Engineer: The target is a tail assembly chaperone from Acetobacter.

Target sequence: MARLTTFTRNATSVAQGAPVVVGPEGDSFTITTRGFTDAYVDRLWALRRTATIRYNTGLSANETPVSPDALPPSIEDGCVAQAMAEKCLIGVDGLDGDDGAPVTIEQFCELIQHRENRPLLALAMQAAGSVGRATKALLESAEKN

Starting minibinder: DDDAYDEYFRQFQAAARRYLEIEAAGDDSEESRRRLERLWRRILALMRLMAEAFQEERRRRRA

This is the structural model for those sequences.
């Protein structure tokens, strides 16, 4: 018996957000985030367009301008981090800084802007990506009932 | 299964896991930095593919 959820994205969780546990066992924490909605996509494109204009302004006359789809990765990940901070990320729980104080969502959003913190950005991406994932586990569970 | 989003997400998870493993190893060599940079480009590409797959799925449902 096929289930609708196997073939559809959970649009409510993608739009409203959901908590996702990330990180390895023993060092896990929770990111609450929306998925990759139209708001995220639209904002990312706006940020990429602005970054593309700045990048192309620095080119010599002999160089070919790039499109937003061809930005260097270091510039692109800044655009992704900002778009996620504005449109996806809602909260973080269970992550402590070096001083033992909880990292706030505002601090987390600032941390992921920096290249040295790409591991944190990757976890944020994983959380947002998992929110909209279709679930084959529901189909398997139903078959075993 | 023809759910492109889930296939890209699986590939993204594998790439992200590998990235985190290499970072944790702490090798500061130029070779390791180049591997991390190539892997990061793949991570960014997979994110774009996931977002595009989601938009395409929503567009089909609205039609």
């Amino acid at each position: 018996m096929a289930r609708l959820t196997t073939f559809t994205r959970n649009a409510t969780s993608v739009a409203q957000g959901a908590p996702v546990v990330v990180g390895p066992e023993g060092d896990s924490f929770t990111i609450t985030t929306r998925g990759f909605t139209d708001a995220y996509v639209d904002r990312l494109w706006a940020l990429r367009r602005t970054a593309t204009i700045r990048y192309n302004t620095g080119l010599s006359a002999n160089e070919t301008p790039v499109s937003p789809d061809a930005l260097p990765p270091s510039i692109e990940d800044g655009c992704v981090a900002q778009a996620m901070a504005e449109k996806c990320l809602i909260g973080v729980d269970g992550l402590d800084g070096d001083d033992g104080a909880p990292v706030t969502i505002e601090q987390f959003c600032e941390l992921i802007q920096h290249r040295e913190n790409r591991p944190l950005l990757a976890l944020a991406m994983q959380a947002a990506g998992s929110v909209g994932r279709a679930t084959k586990a529901l189909l398997e569970s139903a078959e075993k009932n | 299964d023809d759910d492109a989003y889930d296939e890209y997400f699986r590939q993204f998870q594998a790439a992200a896991r590998r990235y985190l493993e290499i970072e944790a190893a702490g090798d500061d060599s130029e070779e390791s930095r180049r591997r991390l940079e190539r892997l990061w480009r793949r991570i960014l590409a997979l994110m774009r593919l996931m977002a595009e797959a989601f938009q395409e799925e929503r567009r089909r449902r609205r039609a």

Analyst: Every structure and binding outcome here is computed, and none has been checked by experiment.

Engineer: True or false: a design with Y19F and F54Y would outperform the starting binder.

Analyst: True, it is predicted to bind better. On the binder's first helix, Phe19 keeps the tyrosine's packing against the target's Arg118 and Pro119. On the second, Tyr54 still rests on target Val14. Binder Ala16 and Ala51 gain contact with target Gln126 and Phe36, respectively, which suggests a closer fit, though neither mutation can take sole credit. This becomes the current lead.

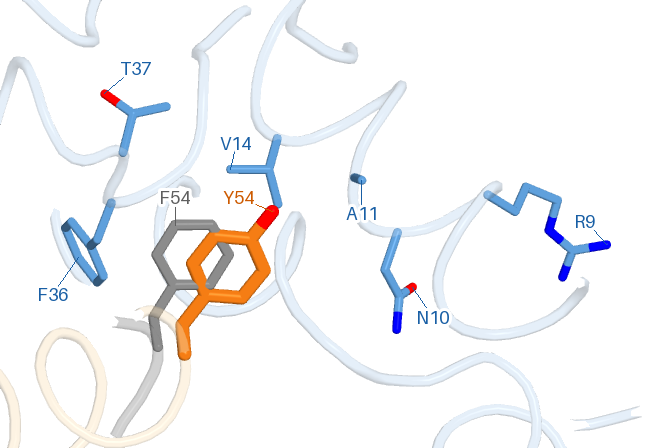
F54Y near target Arg9, Val14 and Phe36, with the old side chain gray, the new one orange and target residues blue. These views use one predicted model apiece and draw its polar contacts as dashes; a bond that most other predictions lack is treated as absent in the text.

Engineer: Characterise the effect of R48E on binding.

Analyst: Favourable: predicted binding improves. The binder's Arg48 forms a salt bridge with target Glu76 but sits close to the target's own Arg48. Glutamate gives up that bridge and pairs with the target arginine, so turning repulsion into attraction probably explains the gain. Binder Gln13 also picks up a hydrogen bond to target Gln126. The current lead now includes R48E.

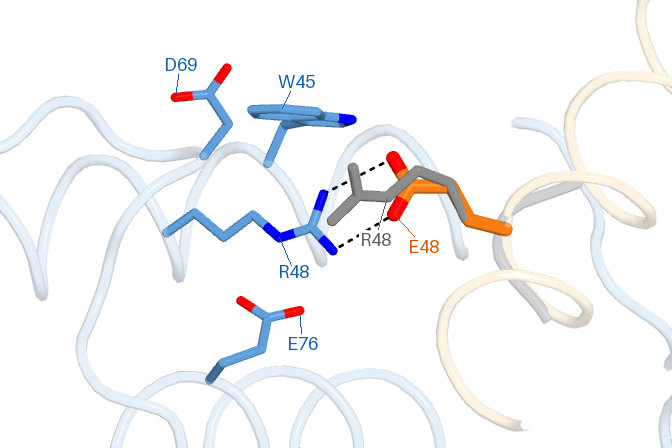
R48E with target Trp45, Arg48, Asp69 and Glu76.

Engineer: Which direction does affinity move with A51D, E57F and R61L?

Analyst: Sharply downward, in the prediction. Binder Ala51 packs on target Phe36, whereas aspartate only grazes Val41. Phe57 trades a salt bridge with target Arg9 for packing on Lys136, Leu139 and Glu140, and Leu61 also reaches Leu139. The binder shifts, and its first helix loses hold of Arg9. A charge beside a nonpolar ring is suspect, but the three effects are entangled.

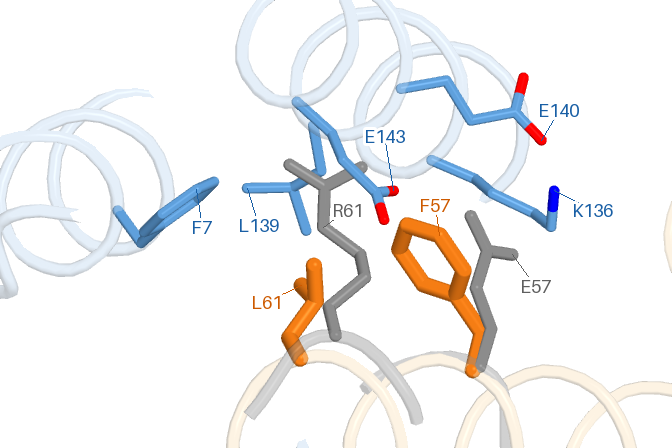
E57F and R61L near target Lys136, Leu139 and Glu140, with the old binder laid onto the new pose.

Engineer: Is Y5H with E48V a gain-of-affinity pair?

Analyst: No, predicted affinity drops steeply, and no reliable binding arrangement emerges. In the current lead, Tyr5 packs on target Arg9, Gly132 and Arg133 and hydrogen-bonds to the Gly129 backbone. Histidine is shorter, and valine cannot replace the salt bridge from binder Glu48. Either loss could be responsible.

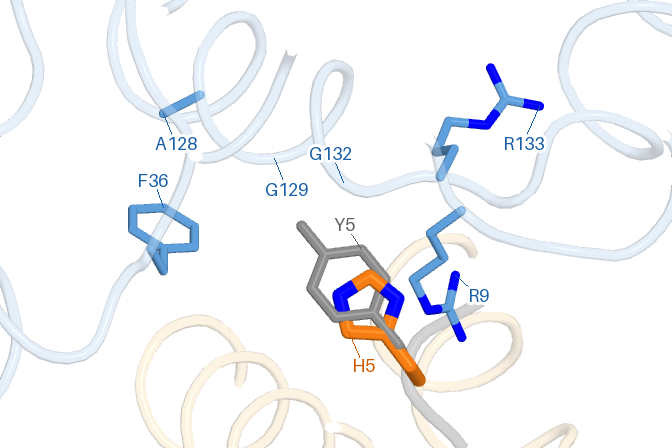
Y5H near target Gly129, Gly132 and Arg133, with the variant laid onto the earlier design's pose.

Engineer: True or false: F9L, A51D and E57F together would beat the current lead.

Analyst: False, that design is predicted to fall far behind. Binder Phe9 lies across target Gly129, Ser130 and Arg133, and leucine loses Ser130. Asp51 again gives up the packing on target Phe36, while Phe57 moves from Arg9 to the patch around Leu139. New contacts between the binder's first helix and target Lys136 do not appear to compensate.

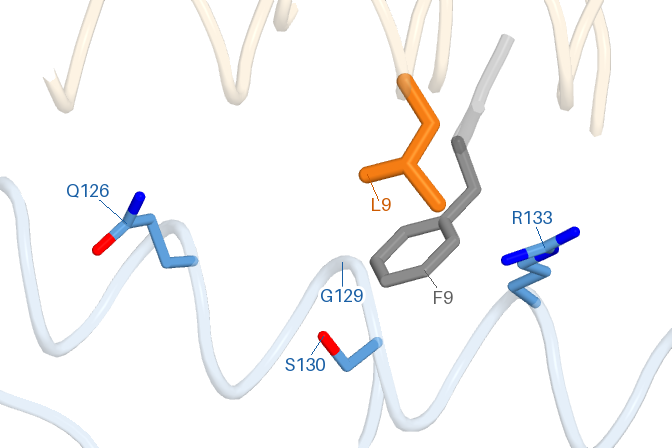
F9L with target Gln126, Gly129, Ser130 and Arg133.

Engineer: How would you characterise Y5K, D6Y and R17S?

Analyst: Unfavourable: modelled binding suffers. The binder loses its Tyr5 ring and the salt bridge from Asp6 to target Arg9. It settles in a different pose, with Lys5 hydrogen-bonding to target Asn62 and Tyr6 against Ala61. Binder Arg17 only brushes target Gln126 and serine makes no lasting contact, so the first two mutations are likelier causes.

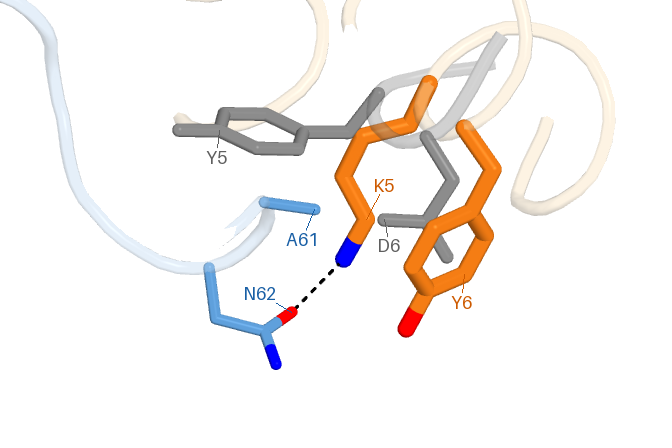
Y5K and D6Y near target Ala61 and Asn62, with the old binder laid onto the new pose.

Engineer: Which way does affinity go with F9M, F12H and Q55I?

Analyst: The prediction puts it far lower. Each new side chain keeps only part of the old contact with the target: Met9 loses Ser130, His12 holds Met125 but loses Gln126, and Ile55 holds Val41 but cannot hydrogen-bond to Asp38 as glutamine does. These losses plausibly add up.

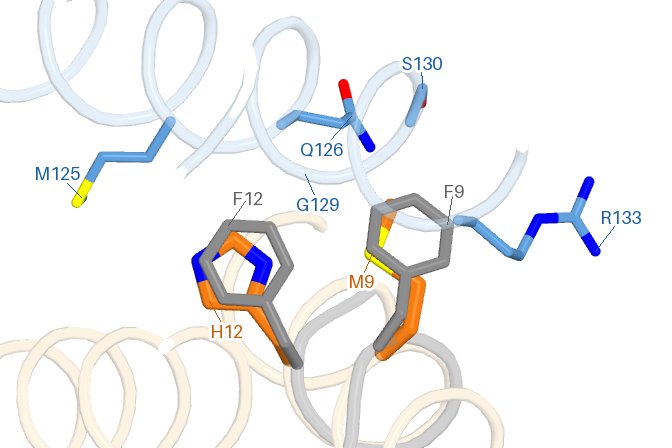
F9M and F12H with target Met125, Gln126, Gly129, Ser130 and Arg133.

Engineer: Is A51D alone a gain-of-affinity mutation?

Analyst: No, it greatly reduces predicted affinity and leaves no dependable pose. Alanine's methyl group fits against target Phe36, where a larger, charged side chain probably finds little room and no partner. This mutation could by itself account for both earlier setbacks that include it.

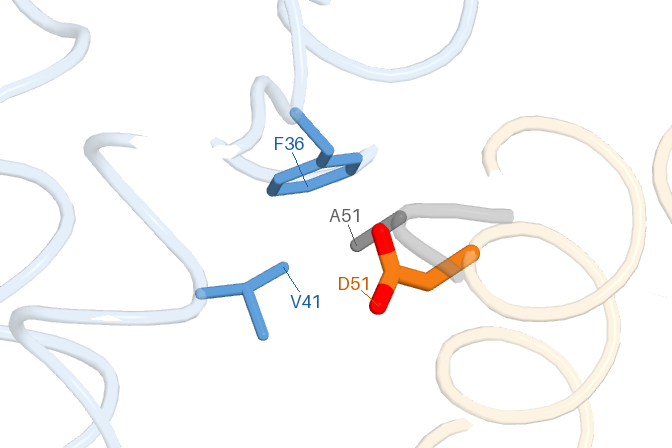
A51D beside target Phe36 and Val41.

Engineer: True or false: Y5L, F12K and L20M would improve on the current lead.

Analyst: False, predicted binding is much weaker. The first helix loses the rings of Tyr5 and Phe12, and Leu20 no longer supplies its contact with target Pro119. The binder docks differently, with Leu5 skimming target Ala61, Lys12 bonding to the Asn56 backbone and Met20 on Thr50, Ile53 and Arg54. Losing the aromatic packing may be what dislodges it.

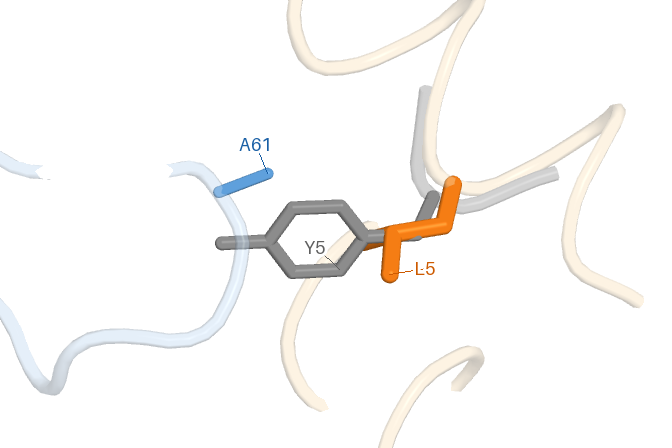
Y5L near target Ala61, with the old binder laid onto the new pose.

Engineer: Characterise the effect of F9M with L44I.

Analyst: Strongly unfavourable, as modelled. Met9 touches target Gly129 and Ser130 but misses Arg133, and binder Tyr5 slips off Gly132 and Arg133. Ile44 keeps target Met125 but loses the leucine's contact with Val80. Both mutations preserve hydrophobic character, so shape seems to matter in at least one of these places.

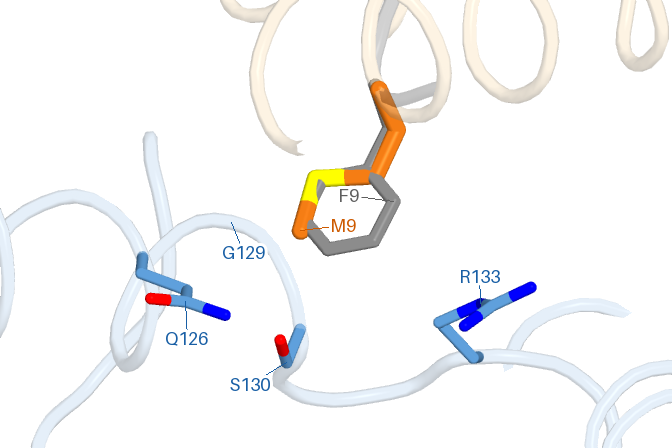
F9M with target Gln126, Gly129, Ser130 and Arg133.

Engineer: Where does affinity move with F9Y, Y54A and E57F?

Analyst: Upward, according to the prediction. Tyr9 preserves the ring's full contact with target Gly129, Ser130 and Arg133. Ala54 gives up target Arg9 and Val14 and barely reaches Phe36, while Phe57 leaves Arg9 to pack on Lys136, Leu139 and Glu140. Binder Met50 and Arg58 newly engage target Phe36, and Tyr5 reaches Lys136.

No mutation is isolated, but the Arg9 contacts look dispensable, and E57F proves compatible with a gain when Ala51 is kept. All three mutations pass into the current lead.

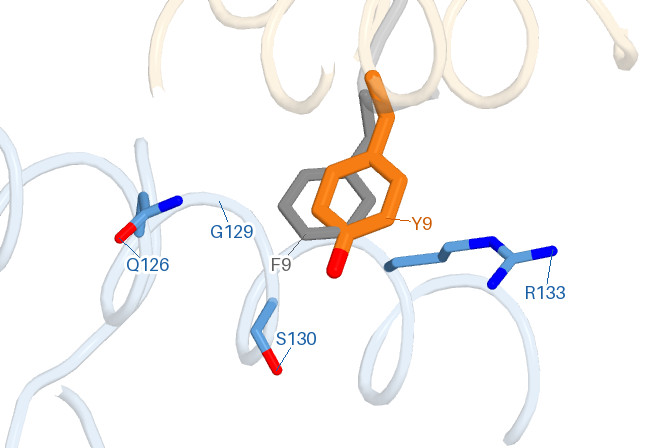
F9Y with target Gln126, Gly129, Ser130 and Arg133.

Engineer: Do A51L, F57P and R62E give a gain in affinity?

Analyst: No, they bring a large predicted loss. Leu51 keeps target Phe36 and adds Tyr40, but Pro57 abandons the Leu139 patch and may distort the binder's helix. Glu62 loses the arginine's salt bridge with target Asp38, as expected when the charge is reversed. With those changes alongside it, leucine at 51 cannot be judged separately.

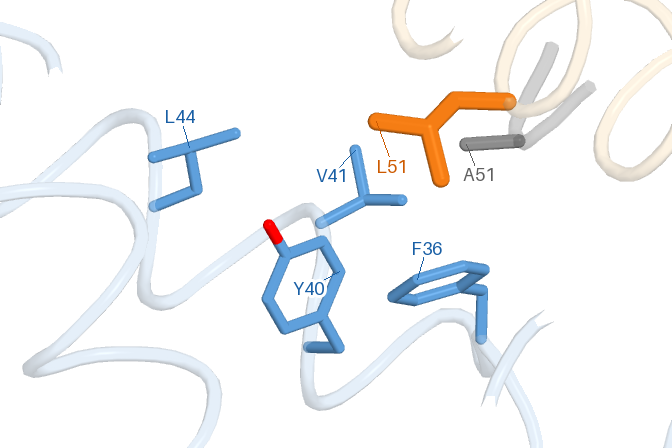
A51L among target Phe36, Tyr40 and Val41.

Engineer: True or false: the F12W design would outperform the current lead.

Analyst: False, it is predicted to do far worse, with no well-defined pose. Binder Phe12 packs on target Met125 and Gln126. Tryptophan is aromatic too, so the likely problem is that its larger ring system does not fit there.

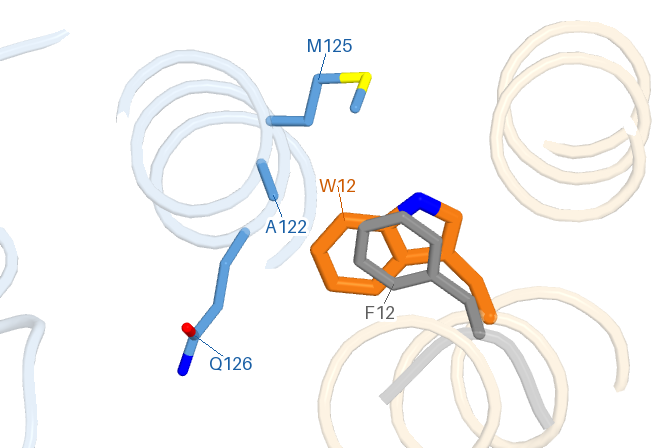
F12W near target Ala122, Met125 and Gln126.

Engineer: What is the effect of D2N with M47W?

Analyst: Unfavourable: computed binding weakens. Binder Met47 sits among target Phe36, Met84 and Met125, and Asp2 makes a backbone hydrogen bond to Lys136. The variant adopts another pose, with Trp47 against target Thr52, Ile53, Asn56 and Pro65, and Asn2 at Asn62. Tryptophan may be too wide for the original site, although D2N could contribute.

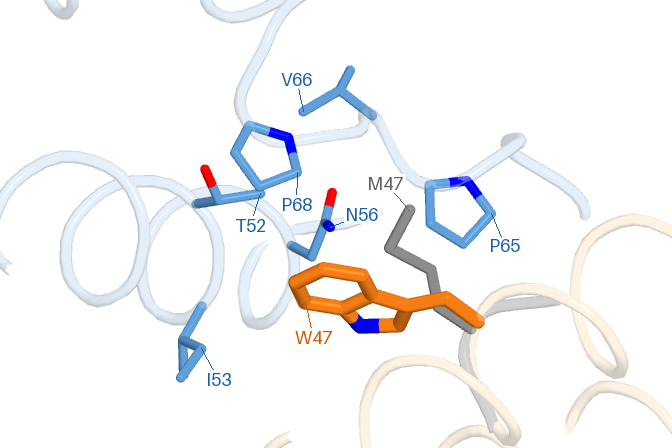
M47W near target Thr52, Ile53, Asn56 and Pro65, with the old binder laid onto the new pose.

Engineer: Which direction does affinity take with Y9F and M47Y?

Analyst: Neither; predicted affinity stays about where it is. Phe9 makes the same target contacts as tyrosine, suggesting the ring matters more than the hydroxyl. Tyr47 keeps the methionine's partners and adds target Val80, so this site can accept a single ring. Elsewhere, new packing on target Phe36 comes with lost contacts to Gln126 and Met125, and these may cancel. The current lead stands.

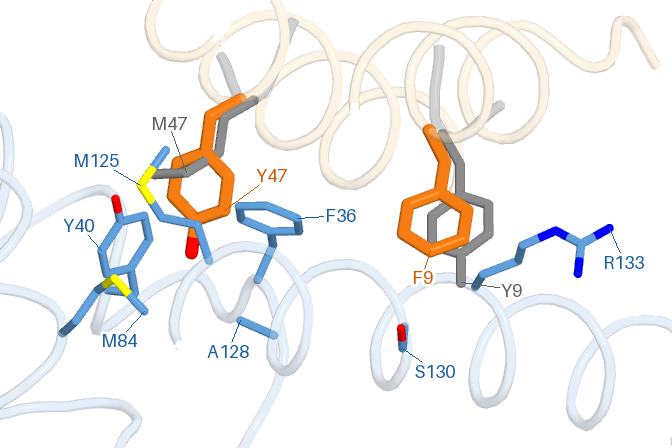
M47Y and Y9F near target Phe36, Met84, Met125, Ser130 and Arg133.

Engineer: Is E37R with F57Y a gain-of-affinity pair?

Analyst: No, predicted affinity falls. Binder Glu37 forms salt bridges with target Arg115 and Arg118, while arginine finds no stable partner. The pose changes, taking Tyr57 from the Leu139 patch to target Asn62. Repulsion between arginines is the likelier cause, though the added hydroxyl is not tested alone.

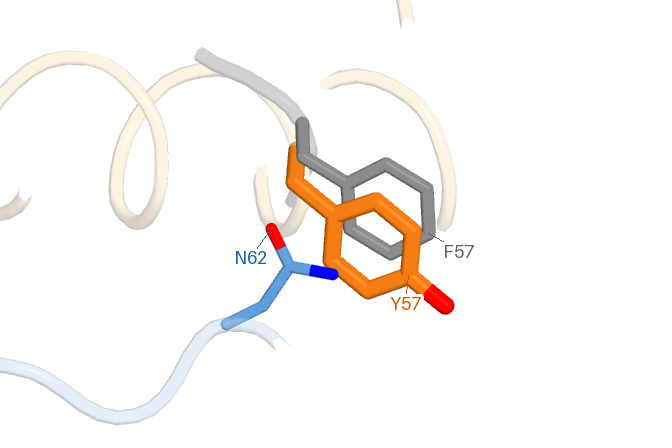
F57Y near target Asn62, with the old binder laid onto the new pose.

Engineer: Which design comes out best overall?

Analyst: The one carrying F9Y, Y19F, R48E, F54A and E57F relative to the start. It is predicted to bind far better than the starting binder, with a confidently modelled interface.

Its sequence: DDDAYDEYYRQFQAAARRFLEIEAAGDDSEESRRRLERLWRRILALMELMAEAAQEFRRRRRA

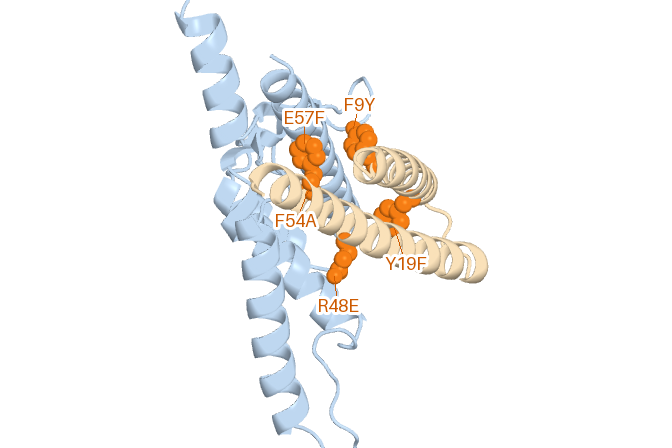
The final complex, with the target pale blue, the binder pale orange and side chains that differ from the start as orange spheres.

Engineer: What does this target want from a binder?

Analyst: The predictions favour aromatic rings on the first helix, laid along the target from Met125 to Lys136: tyrosine at 5, tyrosine or phenylalanine at 9, and phenylalanine at 12. Binder Phe19 and Leu20 extend that packing to target Arg118 and Pro119.

On the second helix, they favour a nonpolar face toward target Phe36 and Met125, built from Trp40, Leu44, methionine or tyrosine at 47, and a small Ala51, with Phe57 covering the Leu139 patch. Charges should complement the target: glutamate at 37 for Arg115 and Arg118, glutamate at 48 for Arg48, and arginines at 58 and 62 for Asp38.

The clearest predicted liabilities are aspartate at 51 and tryptophan at 12. With less certainty, because the mutations come in combinations, the predictions also argue against non-aromatic side chains at 5 and 9, tryptophan at 47, proline at 57 and reversed charges at 37 or 62.